# Mutating a nanobody against a Bordetella RND transporter

Target, an RND transporter from Bordetella: MGFSRKLGSTFAMTTAMAVVSLATPMAFAQQASASGEVRRIDPAAGTVTIKHDAIAALDLPAMTLVYQAEPKLLADIKAGDKVSFTATRKDGRYIVTAISK

Starting nanobody, numbered sequentially: EVQLVESGGGLVQTGDSLRLSCAASGSIDDIILEAWFRQAPGKQRELVARVESDGSTYYADFAKVRFTISRDTAKQTVYLQMSSLRPEDTAVYYCAVFTELRAYWGQGTQVTVSS

Predicted starting complex, target first:
Amino acid sequence: MGFSRKLGSTFAMTTAMAVVSLATPMAFAQQASASGEVRRIDPAAGTVTIKHDAIAALDLPAMTLVYQAEPKLLADIKAGDKVSFTATRKDGRYIVTAISK
Amino acid sequence: EVQLVESGGGLVQTGDSLRLSCAASGSIDDIILEAWFRQAPGKQRELVARVESDGSTYYADFAKVRFTISRDTAKQTVYLQMSSLRPEDTAVYYCAVFTELRAYWGQGTQVTVSS
Repeated sequence: MGFSRKLGSTFAMTTAMAVVSLATPMAFAQQASASGEVRRIDPAAGTVTIKHDAIAALDLPAMTLVYQAEPKLLADIKAGDKVSFTATRKDGRYIVTAISK
Repeated sequence: EVQLVESGGGLVQTGDSLRLSCAASGSIDDIILEAWFRQAPGKQRELVARVESDGSTYYADFAKVRFTISRDTAKQTVYLQMSSLRPEDTAVYYCAVFTELRAYWGQGTQVTVSS
């Protein structure tokens, strides 16, 4: 891409400012916020099932999907709640990193 | 692990048709929907079409007239028939299968449409 031409290498001094590497170190950069309705919750398993519209940044169509979540995030969440949440994708599975009613 | 493998891509001319196929290397249980996405150079990946377990289909606006998604459940294969191809359809095309628990993605097949 455009960055490949910048081999330019004043020995990384420029990279310290521009962090050419930064453009790519989005190790789990596919993260998005969305809204949905909680369909099921299993705090012991650390899962929450959410019906949501398409989430383009995560390449998700409109669907009902089981998300993984730390149990403490789910403490006040119950089925039927409408929620705002942040999620990321890892290895084909989806993780909620923040959720609120 | 089950892998999805796309085929049928290639270099074609404006106005041509192509049929993309996507096959799973093993069984995937409890499929909710199957879909085709595409990613053109420098663009975000976008939905092209999907087919749900009840047979309902949805298409992106650019695909509604020119593309058809279909499924052969006995073969665990999903197809994208593309007609009247245009240079702006040039992209890597990915198939995806969604279950309640996860998504499966193929590696992609390149479609290039020349003027």

All structures and effects on binding described here were predicted by computer rather than measured.

## Mutant 1

Changing Arg50 to Lys in CDR2 and Ala103 to Val in CDR3 gave what was expected to be a weaker binder than the starting nanobody. Lys50 gained a hydrogen bond to the backbone of target Ala62, and Val103 kept alanine's contacts with target Gly92 and Tyr94. Binder Glu100, however, stopped packing against target Val66, which may have outweighed the gain. The starting design remained the current lead.

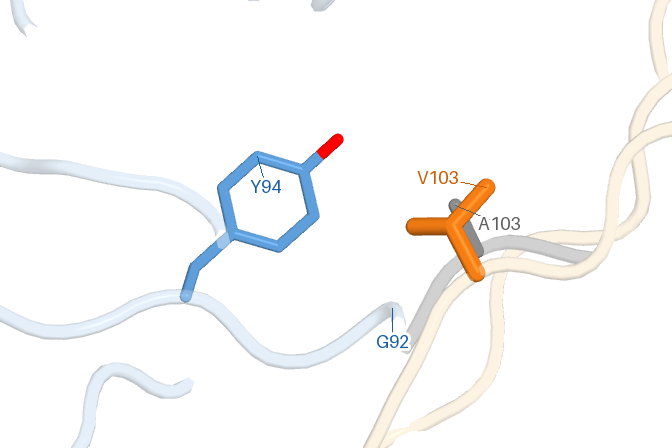
Ala103 to Val beside target Gly92 and Tyr94, with the old side chain gray, the new one orange and the target blue. Dashes in these pictures mark polar contacts in a single prediction; a bond that most other predictions lack is treated as absent in the text.

## Mutant 2

With Leu33 to Val in CDR1, Phe98 to Ser in CDR3 and Ala103 to Arg, a much weaker binder was expected. No reliable complex emerged. Phe98 had covered target Leu60, Pro61 and Met63, a nonpolar patch that a small, polar serine probably could not fill, although the other mutations may have contributed.

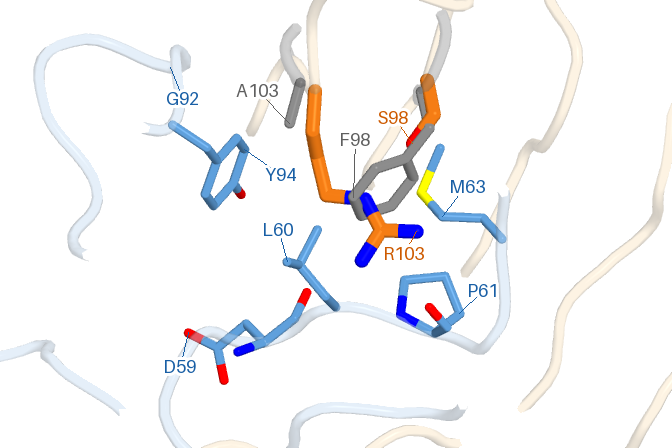
Ala103 to Arg and Phe98 to Ser, overlaid on the earlier pose near target Leu60, Met63 and Tyr94.

## Mutant 3

Arg50 to Ala, paired with Arg102 to Lys in CDR3, was expected to make a weaker binder. Position 50 lost its faint contact with target Pro61, and the nanobody shifted. Arg102 had rested against target Arg93 despite their like charges, whereas Lys102 lay against target Gly92. Arginine's flat guanidinium group can stack on another arginine, which lysine may have been unable to mimic.

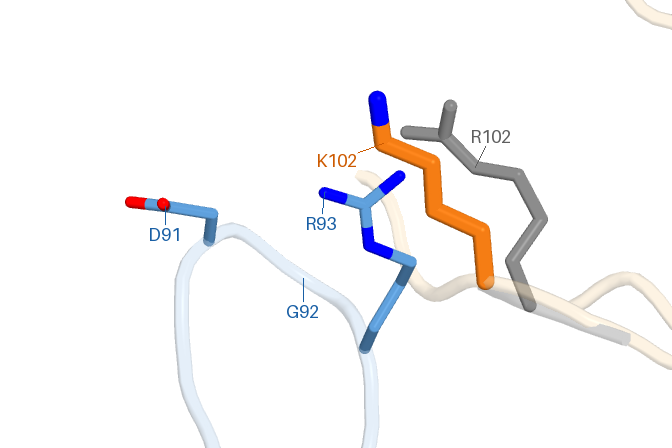
Arg102 to Lys near target Asp91, Gly92 and Arg93.

## Mutant 4

This mutant combined Ile32 to Tyr in CDR1 with Leu101 to Lys and Arg102 to Tyr in CDR3, and was expected to be a weaker binder. The tyrosines hydrogen-bonded to the target backbone, Tyr32 at Thr64 and Tyr102 at Asp91. Lys101 still touched target Val66, but placing a charge beside that nonpolar residue may have cost more than the new bonds returned.

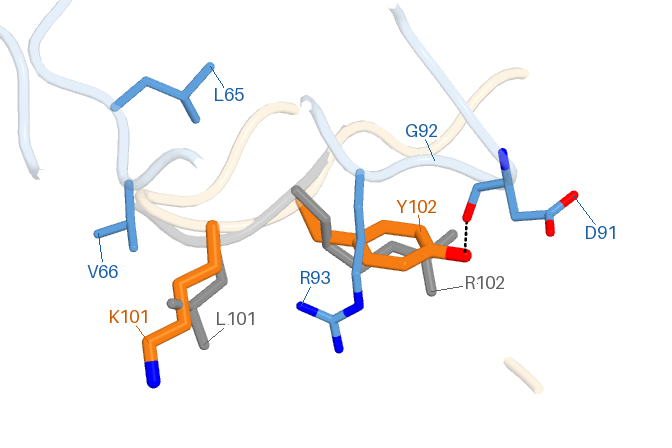
Arg102 to Tyr and Leu101 to Lys near target Val66, Asp91 and Arg93.

## Mutant 5

Leu33 to Tyr and Phe98 to Ile together produced what was expected to be a far weaker binder. Its placement on the target was uncertain. Both original residues had touched target Pro61, so enlarging one while removing the other's ring plausibly spoiled their shared fit.

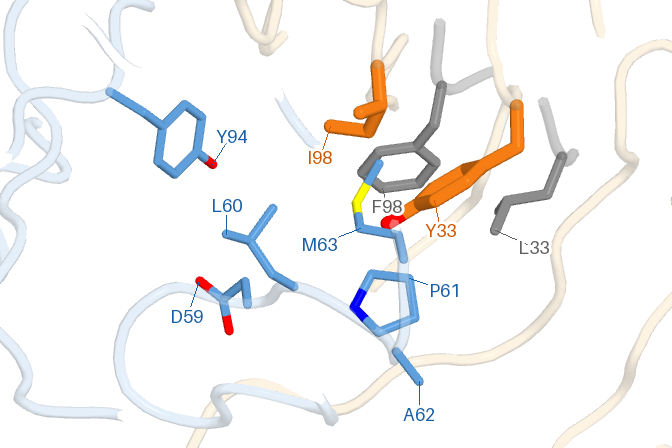
Phe98 to Ile and Leu33 to Tyr around target Leu60, Pro61 and Met63.

## Mutant 6

After Phe98 to Leu, Arg102 to Tyr and Ala103 to Thr, the nanobody was expected to be a weaker binder. Its position shifted, with Leu98 meeting target Met63 and Leu65 but leaving Leu60 and Pro61. Thr103 lacked the backbone hydrogen bond to target Gly92, and Arg45 in the binder's framework lost its salt bridge to target Asp59. New contacts elsewhere apparently did not compensate.

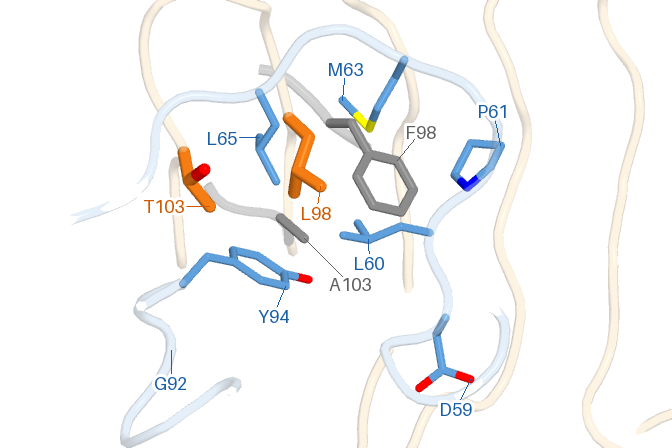
Phe98 to Leu and Ala103 to Thr near target Met63, Leu65 and Tyr94.

## Mutant 7

The pair Leu33 to Asp and Arg50 to Leu led to a predicted much weaker binder, for which no dependable structure was obtained. Leu33 had lain against target Pro61, whose nonpolar ring would offer an aspartate little in return for shedding water.

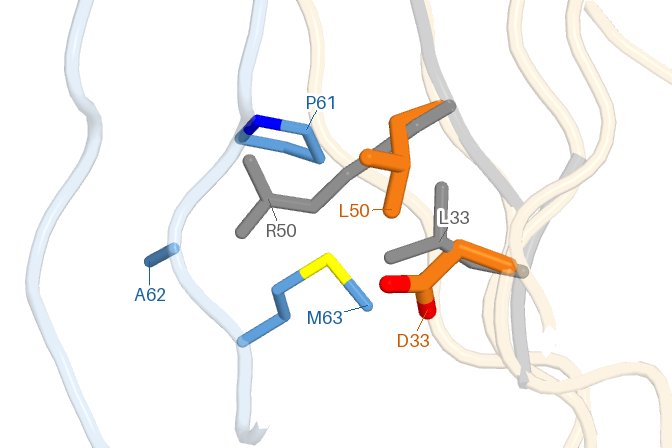
Leu33 to Asp and Arg50 to Leu, overlaid on the earlier pose near target Pro61 and Ala62.

## Mutant 8

Three CDR3 mutations, Glu100 to Phe, Arg102 to Ser and Ala103 to His, were expected to yield a far weaker binder. The model found no convincing arrangement. The original residues had formed backbone hydrogen bonds with target Val66 and Gly92, and Glu100 a salt bridge with target Arg40. Phenylalanine could not supply that charge, and the new rings may have crowded the loop.

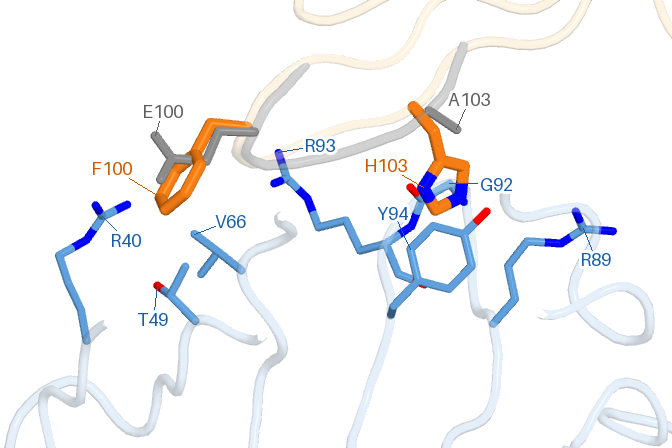
Glu100 to Phe and Ala103 to His, overlaid on the earlier pose near target Arg40, Val66 and Tyr94.

## Mutant 9

Carrying Leu33 to Asn, Leu101 to Tyr and Arg102 to Lys, this mutant was expected to be a much weaker binder. It could not be placed with confidence. The leucines had touched target Pro61 and Val66, and more polar replacements may have suited those surfaces poorly.

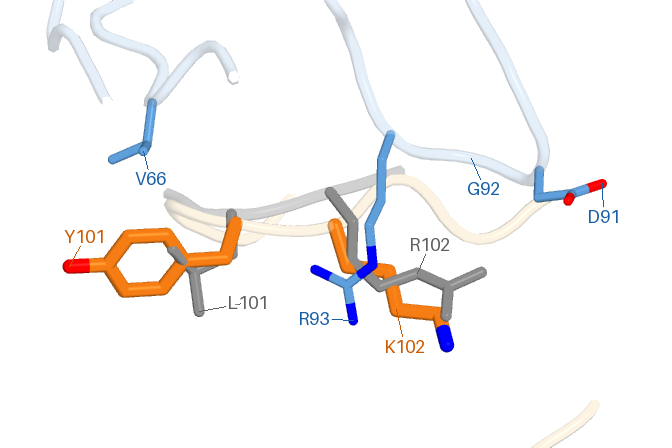
Leu101 to Tyr and Arg102 to Lys, overlaid on the earlier pose near target Val66 and Arg93.

## Mutant 10

When Ile32 to Leu joined Leu101 to Pro and Arg102 to Lys, a weaker binder was expected. Leu32 remained peripheral, and Lys102 again lay against target Gly92. Pro101 left target Val66, and the backbone hydrogen bond between binder Glu100 and that valine disappeared. Proline restricts backbone geometry and probably distorted this stretch of CDR3.

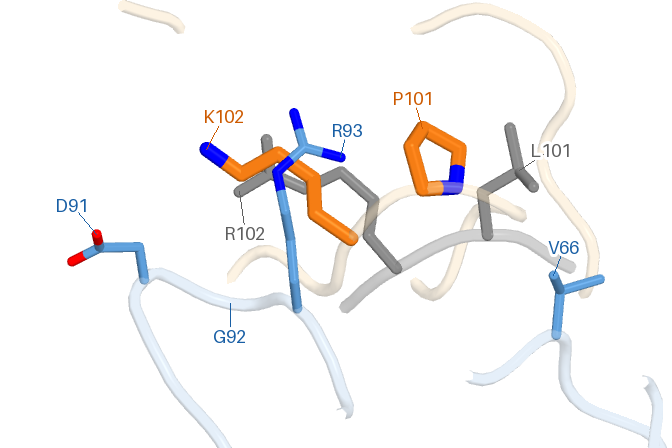
Arg102 to Lys and Leu101 to Pro near target Val66, Gly92 and Arg93.

## Mutant 11

Ile32 to Ser, Arg102 to Gln and Ala103 to His gave a nanobody expected to be a far weaker binder. His103 hydrogen-bonded to target Tyr94 but lost the backbone bond to target Gly92, while Gln102 gave up the contact with target Arg93. A side-chain bond seemed a poor exchange for close backbone pairing.

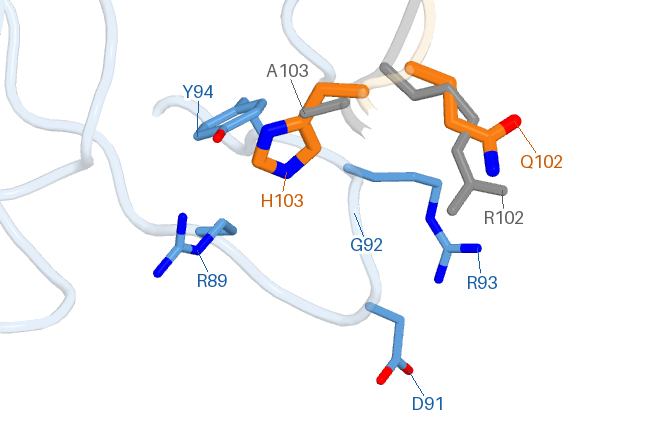
Ala103 to His and Arg102 to Gln near target Gly92, Arg93 and Tyr94.

## Mutant 12

Within CDR3, Phe98 to Met, Thr99 to Val and Ala103 to Gln made for a predicted much weaker binder. The complex was too uncertain to interpret. Thr99 had only grazed the target, so suspicion fell on the lost ring over target Leu60, Pro61 and Met63, and on the longer side chain beside target Tyr94.

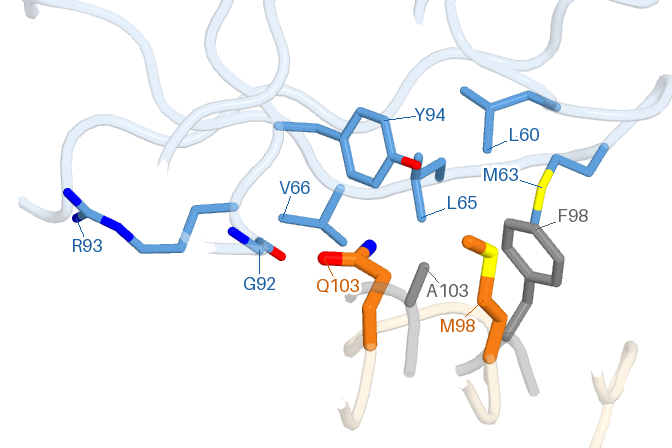
Phe98 to Met and Ala103 to Gln near target Leu60, Met63 and Tyr94.

## Mutant 13

With Ile32 to Leu and Leu101 to Phe, the nanobody was expected to be a stronger binder. Leu32, like isoleucine, only brushed target Met63 and Thr64. Phe101 kept the contact with target Val66 and perhaps offered it a broader nonpolar face, though neither mutation was tested alone. Both were carried forward in the current lead, where binder Arg102 also hydrogen-bonded to the backbone of target Asp91.

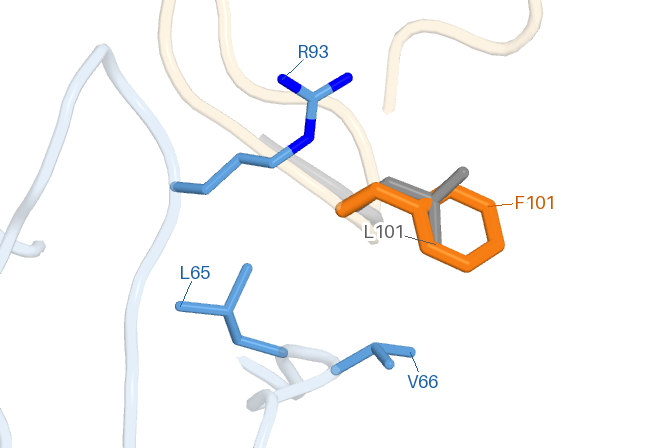
Leu101 to Phe beside target Leu65, Val66 and Arg93.

## Mutant 14

Introducing Glu100 to Gly and Arg102 to Gln was expected to give a much weaker binder than the current lead. Gly100 retained the backbone bond to target Val66 but lost both the packing there and the salt bridge to target Arg40. Gln102 touched target Arg93 without bonding to Asp91, and binder Phe37 parted from target Asp59. Backbone pairing alone appeared insufficient.

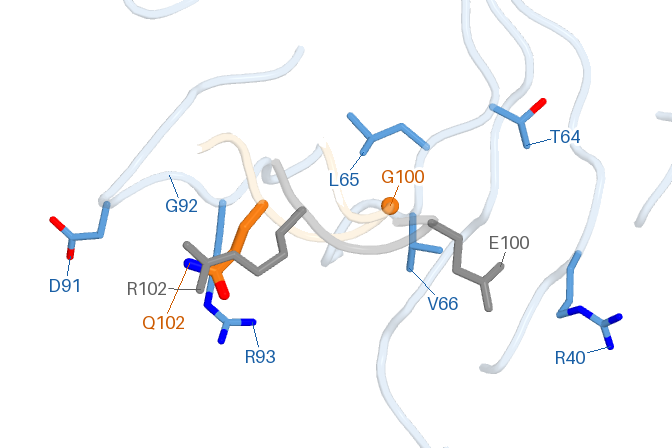
Arg102 to Gln and Glu100 to Gly near target Arg40, Val66 and Asp91.

## Mutant 15

Arg102 to Ile with Ala103 to Leu resulted in a predicted far weaker binder, and its binding mode stayed unresolved. Isoleucine's side chain could not donate a hydrogen bond to target Asp91, and leucine may have been too large beside target Gly92 and Tyr94.

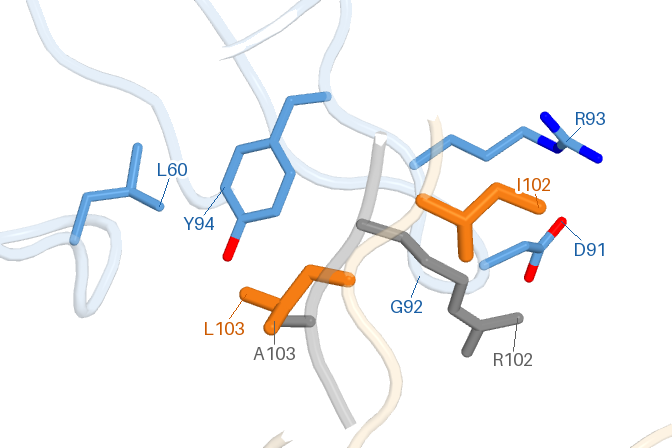
Arg102 to Ile and Ala103 to Leu near target Asp91, Gly92 and Tyr94.

## Mutant 16

The aromatic set Leu33 to Tyr, Arg50 to Tyr and Phe98 to Trp was expected to produce a much weaker binder. Yet both tyrosines lay against target Pro61, and Trp98 kept all of phenylalanine's partners. The contacts did not explain this result.

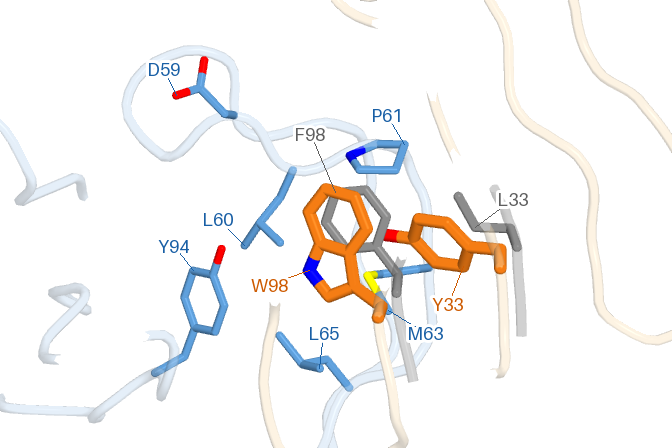
Phe98 to Trp and Leu33 to Tyr around target Leu60, Pro61 and Met63.

## Mutant 17

Once Leu32 to Phe was combined with Phe98 to Leu, a far weaker binder was expected, with no trustworthy fit to the target. Leucine at 98 had failed to cover target Leu60 and Pro61 in mutant 6, and a ring at the peripheral position 32 apparently could not substitute.

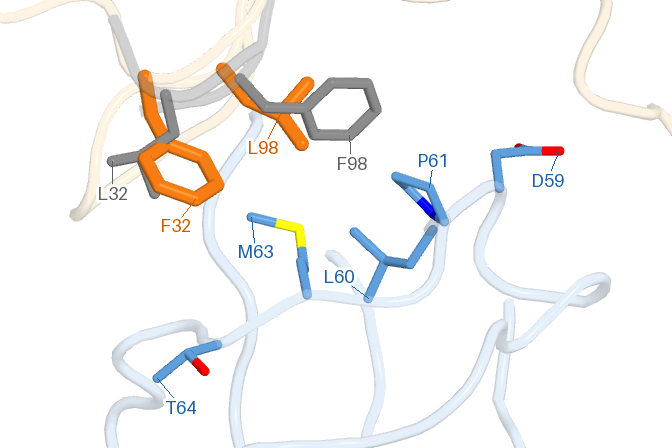
Phe98 to Leu and Leu32 to Phe near target Leu60, Met63 and Thr64.

## Mutant 18

Reverting Phe101 to Leu while changing Arg102 to His gave a predicted much weaker binder that the model could not position reliably. Leucine had been tolerated at 101 in the starting design, so histidine was the likelier cause, perhaps being too short to reach along target Arg93 and bond to Asp91.

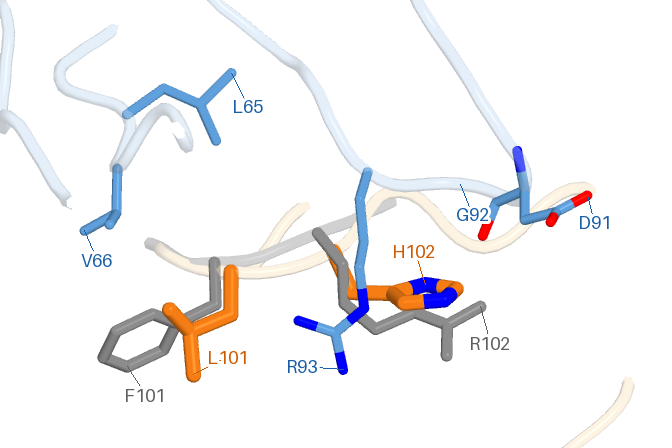
Arg102 to His and Phe101 to Leu near target Val66, Asp91 and Arg93.

## Mutant 19

This mutant carried Asp29 to Ser in CDR1, Leu33 to Val and Ala103 to Ser, and was expected to be a much stronger binder. The nanobody shifted, Val33 still touched target Pro61, and position 29 made no lasting contact before or after. Ser103 added a hydrogen bond to target Tyr94 while keeping the backbone bond to Gly92, a combination that His103 had missed. Serine's small size plausibly allowed both, although the three mutations were not separated. This mutant became the current lead.

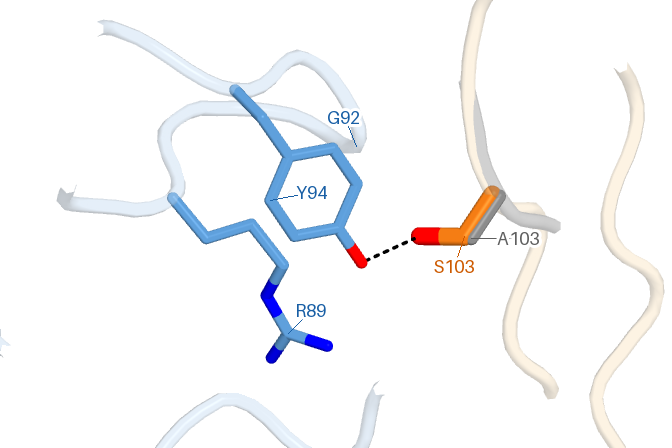
Ala103 to Ser beside target Arg89, Gly92 and Tyr94.

## What the predictions favor for this target

The best design overall was mutant 19, expected to be a much stronger binder than the starting nanobody. It carried Asp29 to Ser, Ile32 to Leu, Leu33 to Val, Leu101 to Phe and Ala103 to Ser, and its interface was modelled with confidence.

Final sequence: EVQLVESGGGLVQTGDSLRLSCAASGSISDILVEAWFRQAPGKQRELVARVESDGSTYYADFAKVRFTISRDTAKQTVYLQMSSLRPEDTAVYYCAVFTEFRSYWGQGTQVTVSS

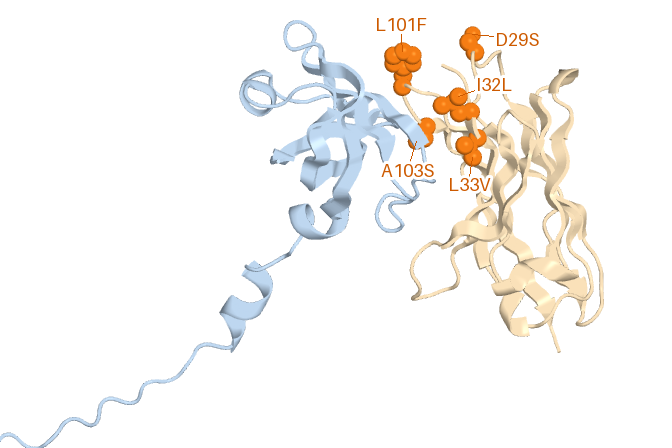
The whole final complex, with the target pale blue, the binder pale orange and side chains that differ from the start as orange spheres.

Because mutations were always combined, preferences at single positions remained inferences. The predictions favored keeping binder Phe98 over target Leu60, Pro61 and Met63, with a modest aliphatic residue, valine or leucine, at 33 beside Pro61. In the binder's framework, Phe37, Arg45 and Trp105 surrounded target Asp59, with Arg45 supplying a salt bridge.

Further along CDR3, the favored arrangement paired the binder's backbone with the target's, Glu100 with Val66 and Ser103 with Gly92. Glu100 was retained, although its salt bridge to target Arg40 was absent from the final model. Position 101 suited a hydrophobic residue such as phenylalanine against target Val66. Position 102 favored arginine, which bonded to target Asp91 and lay against Arg93 despite the like charge. Position 103 favored a small side chain, with serine able to bond to target Tyr94.

The predictions argued against replacing Phe98, Glu100 or Arg102, and against polar or bulky residues at 33, lysine or proline at 101, and anything larger than serine at 103. Added hydrogen bonds did not improve predicted binding when the backbone pairing or central packing was lost.